# Substitutions in a minibinder against an Hpt domain-containing protein

The target is an Hpt domain-containing protein from Paracoccaceae, or possibly one domain of it.

Target sequence: MDWTRIEELRDEVGDEALEEILEVFISEIDDFIDTLNARDSVASLAGDLHFLRGAALNIGFQALAEACQSGESMAKAGQGADVDLTAIVARYGECRAELATRHAIH

Starting binder sequence: PPDAEAAAREAVELLSRGRPEYADRIVEALARLVAGYPDMPSRRLMEMVYEEGGERLADVDPETLHLLVVMGKVLYRRIKRAQ

This is the structural model for those sequences.
Amino acid sequence: MDWTRIEELRDEVGDEALEEILEVFISEIDDFIDTLNARDSVASLAGDLHFLRGAALNIGFQALAEACQSGESMAKAGQGADVDLTAIVARYGECRAELATRHAIH
Amino acid sequence: PPDAEAAAREAVELLSRGRPEYADRIVEALARLVAGYPDMPSRRLMEMVYEEGGERLADVDPETLHLLVVMGKVLYRRIKRAQ
Repeated sequence: MDWTRIEELRDEVGDEALEEILEVFISEIDDFIDTLNARDSVASLAGDLHFLRGAALNIGFQALAEACQSGESMAKAGQGADVDLTAIVARYGECRAELATRHAIH
Repeated sequence: PPDAEAAAREAVELLSRGRPEYADRIVEALARLVAGYPDMPSRRLMEMVYEEGGERLADVDPETLHLLVVMGKVLYRRIKRAQ
């Protein structure tokens, strides 16, 4: 977790808005992760990982952002079939659990 | 809708720190889309905002626009609840 990023958001928007913003990001990343797991091909993978990296950076999910960047680079190099989606999902789960130690997310 | 415009303007003001010259175009597009499509995923809304903003939004990074979209949704919901 990049907790400095979370505090920047809190300072800008206040405590209540922060919790709602985090909830929207988490809900949408959960749904997006499901689509990654269900995919039949790697055709959109570079773009999908680019999007997920941006979402991760917004809420301080540094480990997820790094895994997405590595996967995006592989997909752009024609190595999309070798991207370890299980590792990406694991990094998300770790970040999500760490966030939950300080914020009520479901 | 005036409530959606207020939410979008507040989101831009909180995140831009300098009120960029393109703020009014972002506010207008964001307000209409957040109010018109409250359940649409943020990624799709971002695509629609880029389509409407054209070249004047070309230098807005996707991470910033994503946060603006999410904040616009949250602030609009809060305004509606206060009514």

All structures and binding effects here are computed, and only experiments could confirm them.

## L14H and R43K

The binder's Leu14 grazes target Glu12 and Val13. Its Arg43 lies against target Phe32 and Phe51, hydrogen-bonds to the Gly47 backbone and forms a salt bridge with Asp48. With L14H and R43K on the binder, predicted binding is flat against the starting design, which remains the incumbent.

His14 hydrogen-bonds to the backbone of target Glu12, while Lys43 keeps only the contacts with the two rings. Packing by a long side chain may matter more at position 43 than the polar bonds, unless His14 offsets their loss.

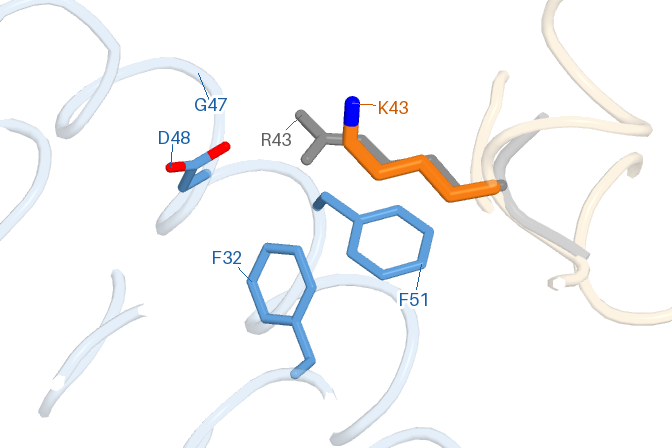
R43K beside target Phe32, Gly47, Asp48 and Phe51, with the old side chain gray, the new one orange and target residues blue. Dashes in these pictures mark polar contacts in a single prediction; the text follows the consensus of the predictions, so the two can differ.

## S42L and R77E

Binder Ser42 hydrogen-bonds to target Glu28 through both backbone and side chain, and binder Arg77 brushes target Val24. After S42L and R77E, the binder is expected to lose affinity relative to the incumbent.

Leu42 merely rests against target Glu28, which also loses its salt bridge to binder Lys73. Glu77 has no stable contact. Depriving a carboxylate of its partners could be costly, as could adding negative charge near an acidic surface.

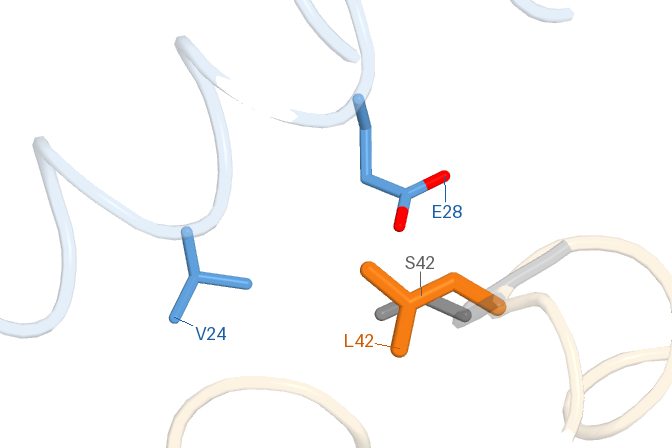
S42L with target Val24 and Glu28.

## R43A, H66N and K73Q

Binder Arg43 spans target Phe32, Gly47, Asp48 and Phe51; His66 meets target Phe25, Phe51 and Ala55; and Lys73 pairs with target Glu28. If R43A, H66N and K73Q are introduced, the computed verdict is impaired binding.

Ala43 only skims target Glu28, Asn66 retains just Phe51, and Gln73 disengages. Some packing appears elsewhere, but it probably cannot repay what the shorter side chains give up.

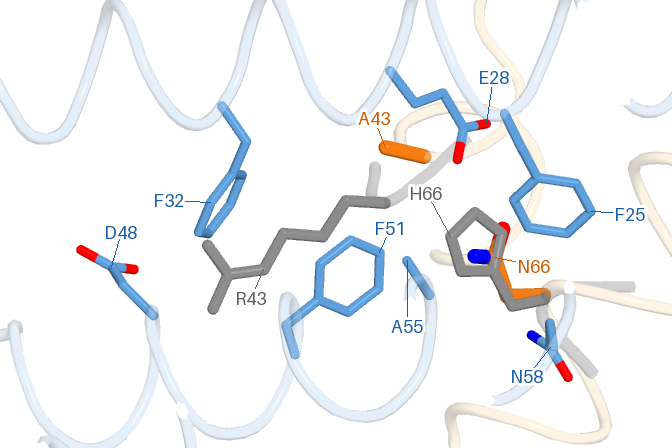
H66N and R43A among target Phe25, Glu28, Phe32, Asp48, Phe51 and Ala55.

## R17K, S42E and L67S

On the binder, Arg17 pairs with target Glu12, Ser42 bonds to target Glu28, and Leu67 sits against target Leu9 and Phe25. R17K, S42E and L67S send predicted binding far below the incumbent's.

The variant cannot be placed reliably on the target, so its contacts are unknown. Plausibly Glu42 repels target Glu28, while the small, polar Ser67 leaves a hydrophobic patch uncovered.

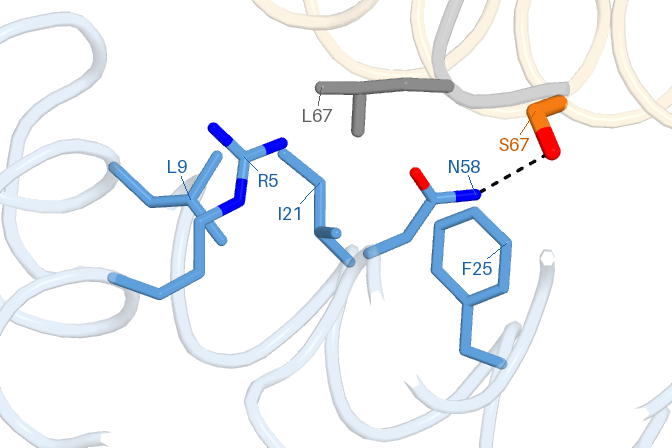
L67S with target Arg5, Leu9, Ile21, Phe25 and Asn58.

## S42K and R43Y

These neighbours on binder helix 3 have different partners: target Glu28 for Ser42, and target Phe32, Gly47, Asp48 and Phe51 for Arg43. After S42K and R43Y, the binder shows a large loss in modelled affinity.

Lys42 touches target Glu28 and Tyr43 meets both rings, but the polar bonds of both positions vanish. Binder Glu63, His66 and Met71 also lose contacts, which suggests that the bulkier pair disturbs the seating of helix 4.

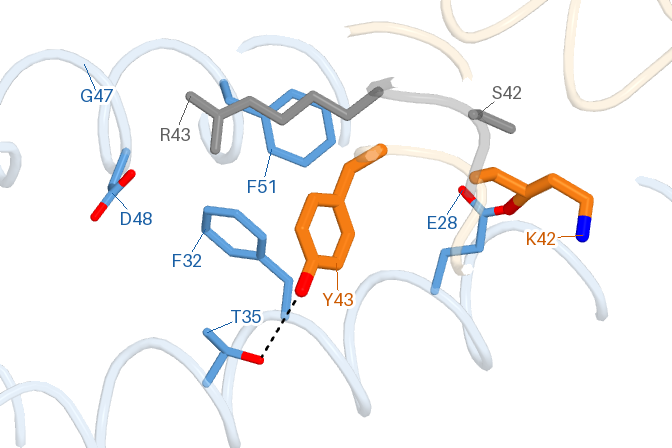
R43Y and S42K near target Glu28, Phe32, Asp48 and Phe51.

## A8L, P41S and M71A

Binder Ala8 has no lasting target contact, Pro41 grazes target Glu28, and Met71 lies against target Val13 and Ile21. With A8L, P41S and M71A introduced, the verdict for predicted binding is essentially no change.

Leu8 and Ser41 behave like their predecessors, while Ala71 scarcely reaches target Ile21. The methionine's packing therefore seems dispensable.

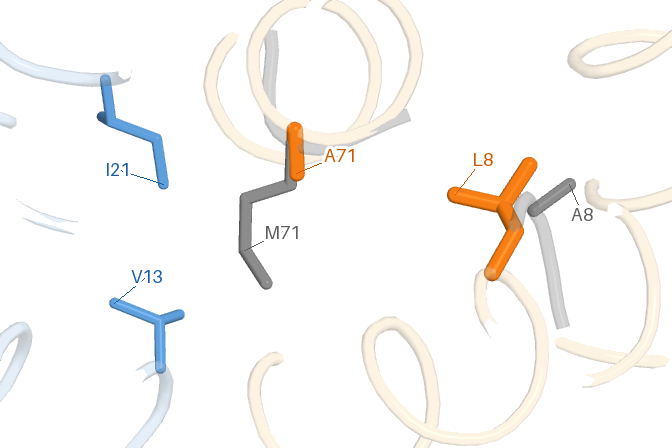
M71A and A8L, with target Val13 and Ile21.

## L67E, R78H and R81A

Along binder helix 4, Leu67 covers target Leu9 and Phe25, while Arg78 and Arg81 form salt bridges with target Glu16 and Glu20, respectively. With L67E, R78H and R81A on the binder, computed binding falls steeply.

No trustworthy arrangement of the complex emerges. A carboxylate on a hydrophobic patch is a likely liability, and so is removing arginines opposite an acidic stretch.

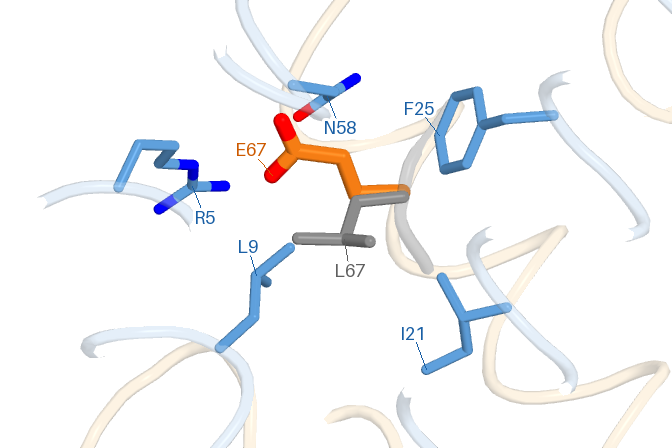
L67E, overlaid on the incumbent's pose, with target Leu9, Ile21 and Phe25.

## R43K, L67I and R81H

Binder Arg43 and Arg81 pair with target Asp48 and Glu20, respectively, and binder Leu67 touches target Leu9 and Phe25. After R43K, L67I and R81H, predicted affinity is roughly at parity with the incumbent, which stays.

Ile67 preserves the leucine's contacts, and Lys43 still lies on target Phe32 and Phe51. Both salt bridges go, as does the one from binder Glu63 to target Arg53. These ion pairs appear expendable when hydrophobic packing holds, although added contacts from binder Leu15 and Met71 may compensate.

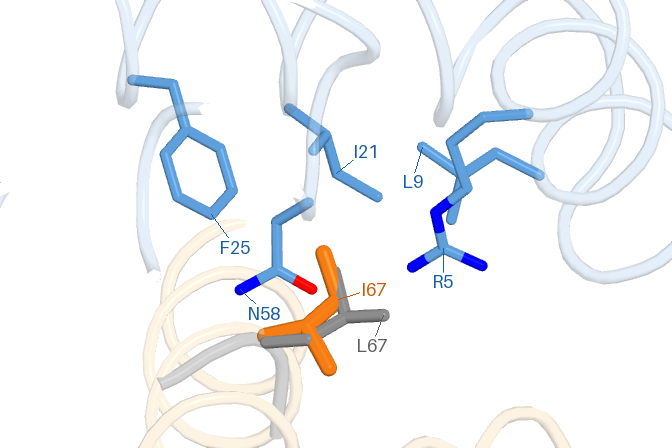
L67I beside target Leu9, Ile21 and Phe25.

## R17P and A23R

Arg17, in a binder loop, forms a salt bridge with target Glu12, whereas Ala23, in helix 2, has no steady partner on the target. If R17P and A23R are introduced, the predicted verdict is improved binding. This variant becomes the incumbent, and both substitutions carry forward.

Neither new residue holds a target contact, so the interface does not explain the gain. Proline might stiffen the loop, and Arg23 might preserve long-range attraction to the acidic target.

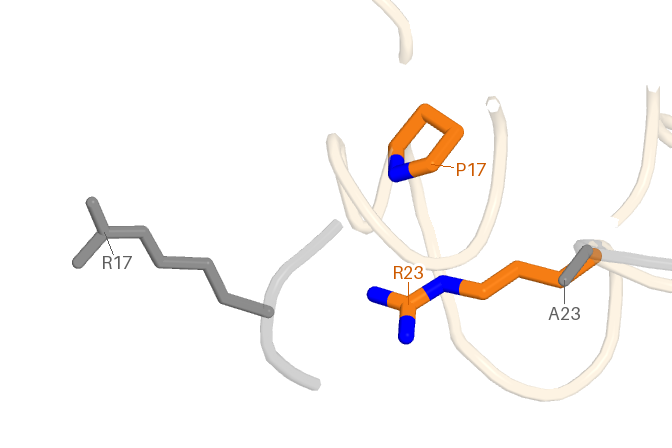
R17P and A23R, with the earlier binder overlaid on the variant's pose and no target residue near enough to draw.

## R77V and R81Q

Binder Arg77 lightly touches target Val24, and binder Arg81 pairs with target Glu20. R77V and R81Q bring predicted binding down against the new incumbent.

Neither replacement engages the target. Since an earlier variant tolerates losing the Arg81 salt bridge, suspicion falls on position 77 or on the combined loss of positive charge.

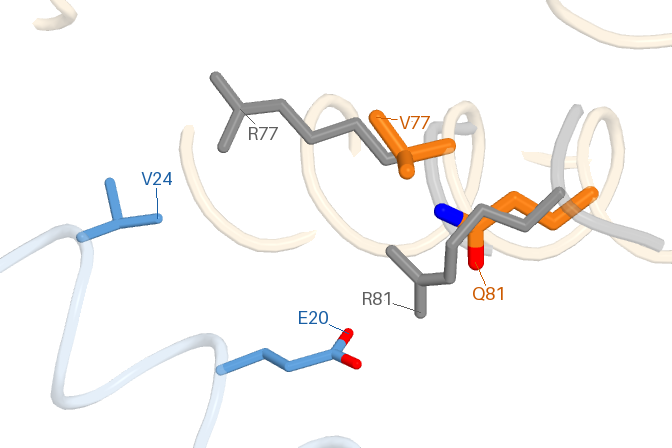
R81Q and R77V with target Glu20 and Val24.

## H66W and R78Y

Binder His66 nestles against target Phe25, Phe51 and Ala55, while binder Arg78 pairs with target Glu16 and touches Glu20. After H66W and R78Y, the binder shows a large loss in computed affinity.

Trp66 keeps the histidine's partners and adds target Glu28 and Ile29. Tyr78 bonds to the backbone of target Glu16 and touches Ala17. However, binder Arg43, Leu67 and Met71 lose their links to target Gly47, Leu9 and Val13, respectively. The large indole may gain local contacts at the expense of the wider fit, and the lost charge at position 78 may contribute.

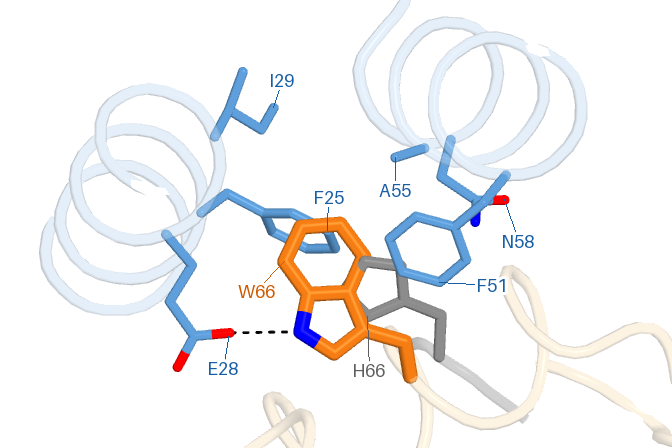
H66W among target Phe25, Glu28, Ile29, Phe51 and Ala55.

## D59N and M71A

The binder's loop residue Asp59 makes no stable target contact, and its Met71 rests on target Val13 and Ile21. With D59N and M71A introduced, the modelled verdict is little change in binding, and neither is kept.

Asn59 stays unengaged, and Ala71 again only brushes target Ile21. Binder Leu14 and Leu15 now reach target Val13, perhaps standing in for the methionine.

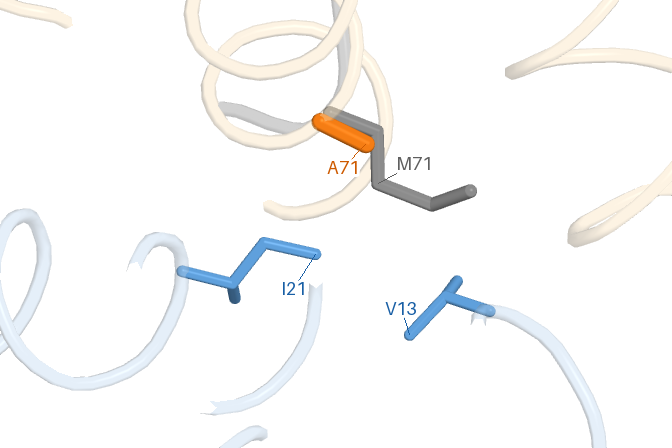
M71A opposite target Val13 and Ile21.

## R43E and V70I

In the incumbent, Arg43 engages target Gly47, Asp48 and Phe51, and Val70 fits against target Ile21, Val24 and Phe25. With R43E and V70I on the binder, expected binding drops.

Glu43 loses hold of the target, plausibly repelled by its Asp48. Ile70 keeps the valine's partners and extends to target Glu28, while binder Ser42, His66 and Leu67 each shed a contact. Either charge reversal or crowding could be responsible.

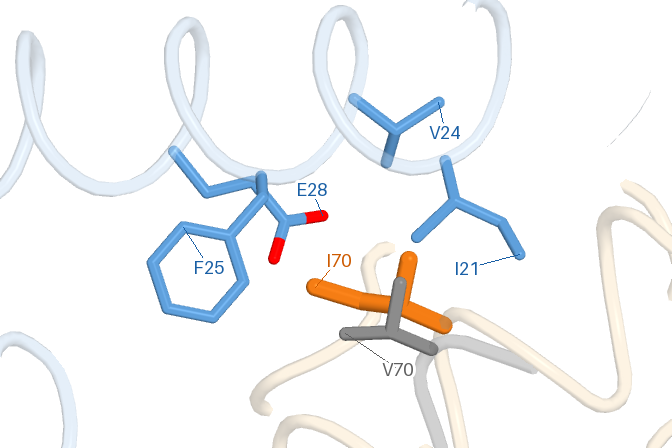
V70I with target Ile21, Val24, Phe25 and Glu28.

## L14E and V70H

Binder Leu14 skims target Glu12, and binder Val70 occupies the patch formed by target Ile21, Val24 and Phe25. After L14E and V70H, the binder is predicted to lose affinity.

Glu14 grazes the like-charged target Asp11 and Glu12. His70 leaves target Ile21 and, along with binder His66, hydrogen-bonds to target Glu28, which loses bonds to binder Lys73 and the Ser42 backbone. A polar ring seems a poor match for this patch and may divert the glutamate from its usual partners.

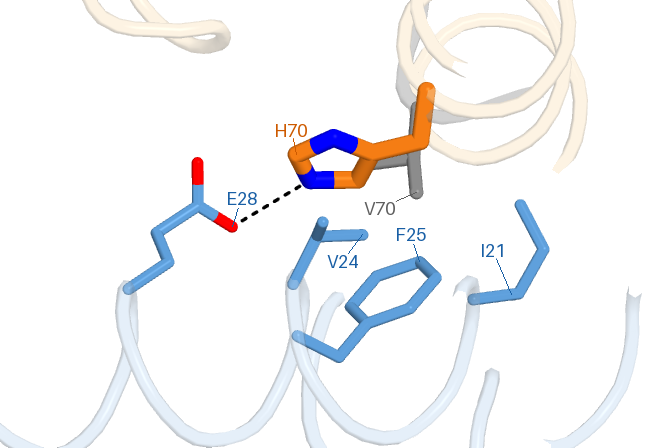
V70H beside target Ile21, Val24, Phe25 and Glu28.

## P41A, V49I and M71Q

Binder Pro41 brushes target Glu28 from a loop, Val49 in helix 3 has no steady target contact, and Met71 meets target Val13 and Ile21. If P41A, V49I and M71Q are introduced, the computed verdict is a large improvement in binding. All three pass into the new incumbent.

Their contacts match those of the old residues. Elsewhere, binder Arg78 trades its salt bridge with target Glu16 for a bond to that residue's backbone, and shifts its packing from Glu20 to Ala17. This hardly explains so large a gain. Glutamine may suit a partly exposed site, or Ala41 and Ile49 may adjust helix 3, but no substitution can be credited alone.

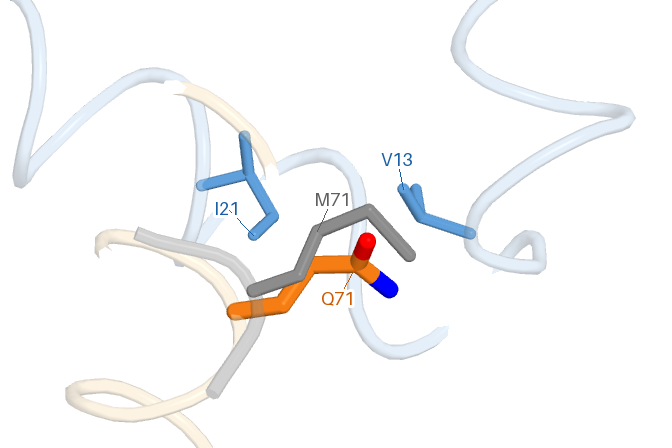
M71Q with target Val13 and Ile21.

## Q71P and R77M

In binder helix 4, Gln71 lies on target Val13 and Ile21, and Arg77 just reaches target Val24. Q71P and R77M take predicted binding far below the incumbent's.

The variant has no dependable bound geometry. Proline lacks a backbone amide hydrogen and probably distorts the main contact helix, though losing Arg77 may also count.

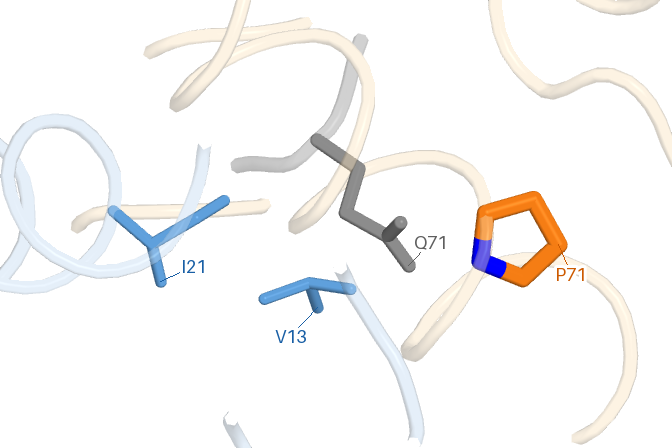
Q71P, overlaid on the incumbent's pose, with target Val13 and Ile21.

## E28A, Y50F and R77Q

The binder's own Glu28, in helix 2, and Tyr50, in helix 3, have no lasting target contacts, and its Arg77 grazes target Val24. After E28A, Y50F and R77Q, the binder shows a large loss in expected affinity.

None of the replacements engages the target, so contacts leave the result unexplained. An effect on the binder's own fold is one possibility.

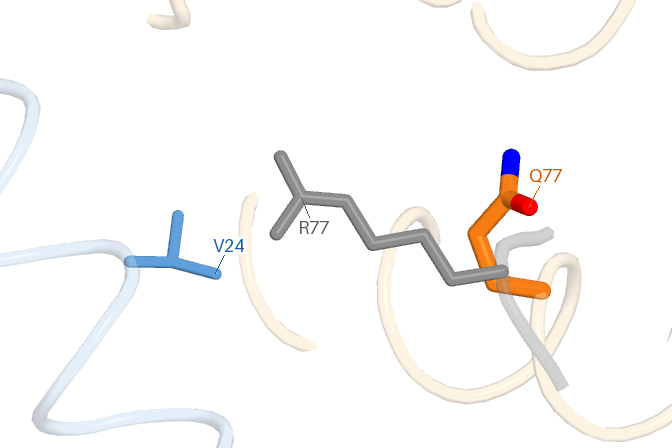
R77Q near target Val24.

## A41E, R43L and Q71N

Binder Ala41 skims target Glu28; Arg43 spans target Phe32, Gly47, Asp48 and Phe51; and Gln71 touches target Val13 and Ile21. With A41E, R43L and Q71N introduced, the predicted verdict is severely impaired binding.

The complex is too uncertain to assign contacts. Glu41 may repel target Glu28, and Leu43 lacks the reach and charge of arginine or lysine. Shortening residue 71 seems a less likely cause, given the tolerance for alanine there.

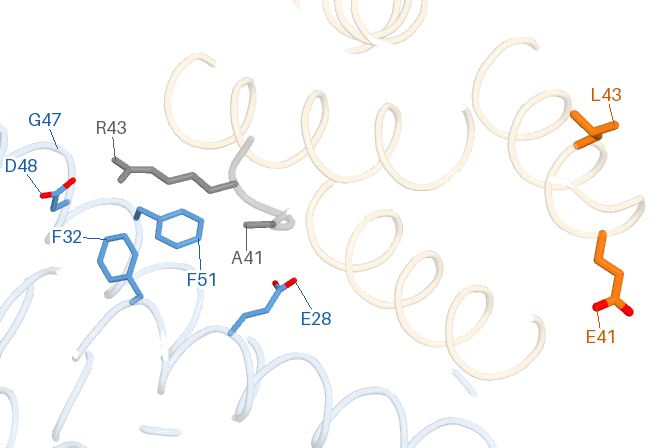
R43L and A41E, overlaid on the incumbent's pose, with target Glu28, Phe32, Asp48 and Phe51.

## R43K and L67F

Binder Arg43 bonds to target Gly47 and Asp48 while lying across Phe32 and Phe51, and binder Leu67 covers target Leu9 and Phe25. With R43K and L67F on the binder, modelled binding is sharply down against the incumbent.

Lys43 again keeps only the ring contacts, and Phe67 adds target Ile21 to the leucine's partners. Because R43K also appears in neutral variants, an oversized Phe67 is the likelier cause, although those variants have a different background.

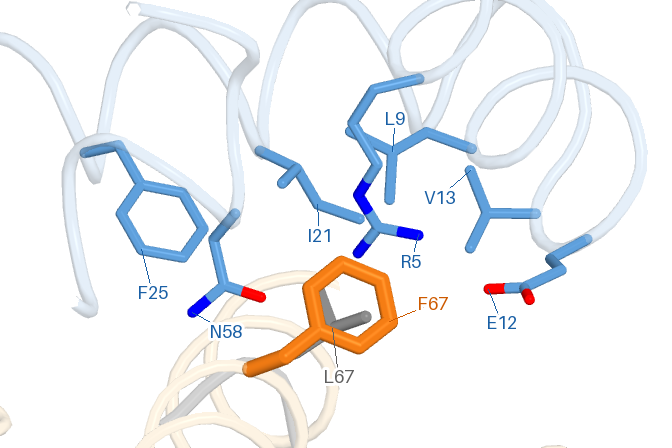
L67F among target Leu9, Val13, Ile21 and Phe25.

## The resulting design

The best design carries R17P, A23R, P41A, V49I and M71Q, and is predicted to bind far better than the starting one.

Final binder sequence: PPDAEAAAREAVELLSPGRPEYRDRIVEALARLVAGYPDMASRRLMEMIYEEGGERLADVDPETLHLLVVQGKVLYRRIKRAQ

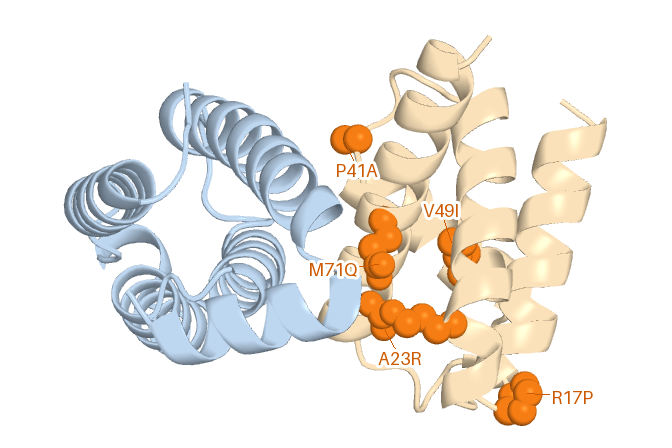
The final complex, with the target pale blue, the binder pale orange and side chains that differ from the start as orange spheres.

## What the target asks of a binder

The predictions favor modestly sized side chains where binder helix 4 crosses the hydrophobic surface around target Phe25: histidine at 66, leucine or isoleucine at 67, and valine at 70. Every variant with a bulkier or more polar residue at these positions fares worse, though always alongside other substitutions. Binder Glu63 and Val74, never varied, extend the interface toward target Asn58 and Glu20, respectively. Position 71 is more permissive, with glutamine in the best design and alanine tolerated.

On binder helix 3, the predictions favor serine at 42, which shares target Glu28 with Lys73 of helix 4, and a long, positive side chain at 43 lying on target Phe32 and Phe51. Binder Arg78 and Arg81 face the acidic stretch around target Glu16 and Glu20, although Arg81 appears replaceable. Binder Arg77 seems worth keeping despite its slight contact, since every variant lacking it does worse.

The predictions argue against acidic residues at binder positions 41 to 43, proline within helix 4, and enlarging central side chains merely to add contacts. Both computed gains leave those central residues intact and come from substitutions at the edge of the interface or away from it.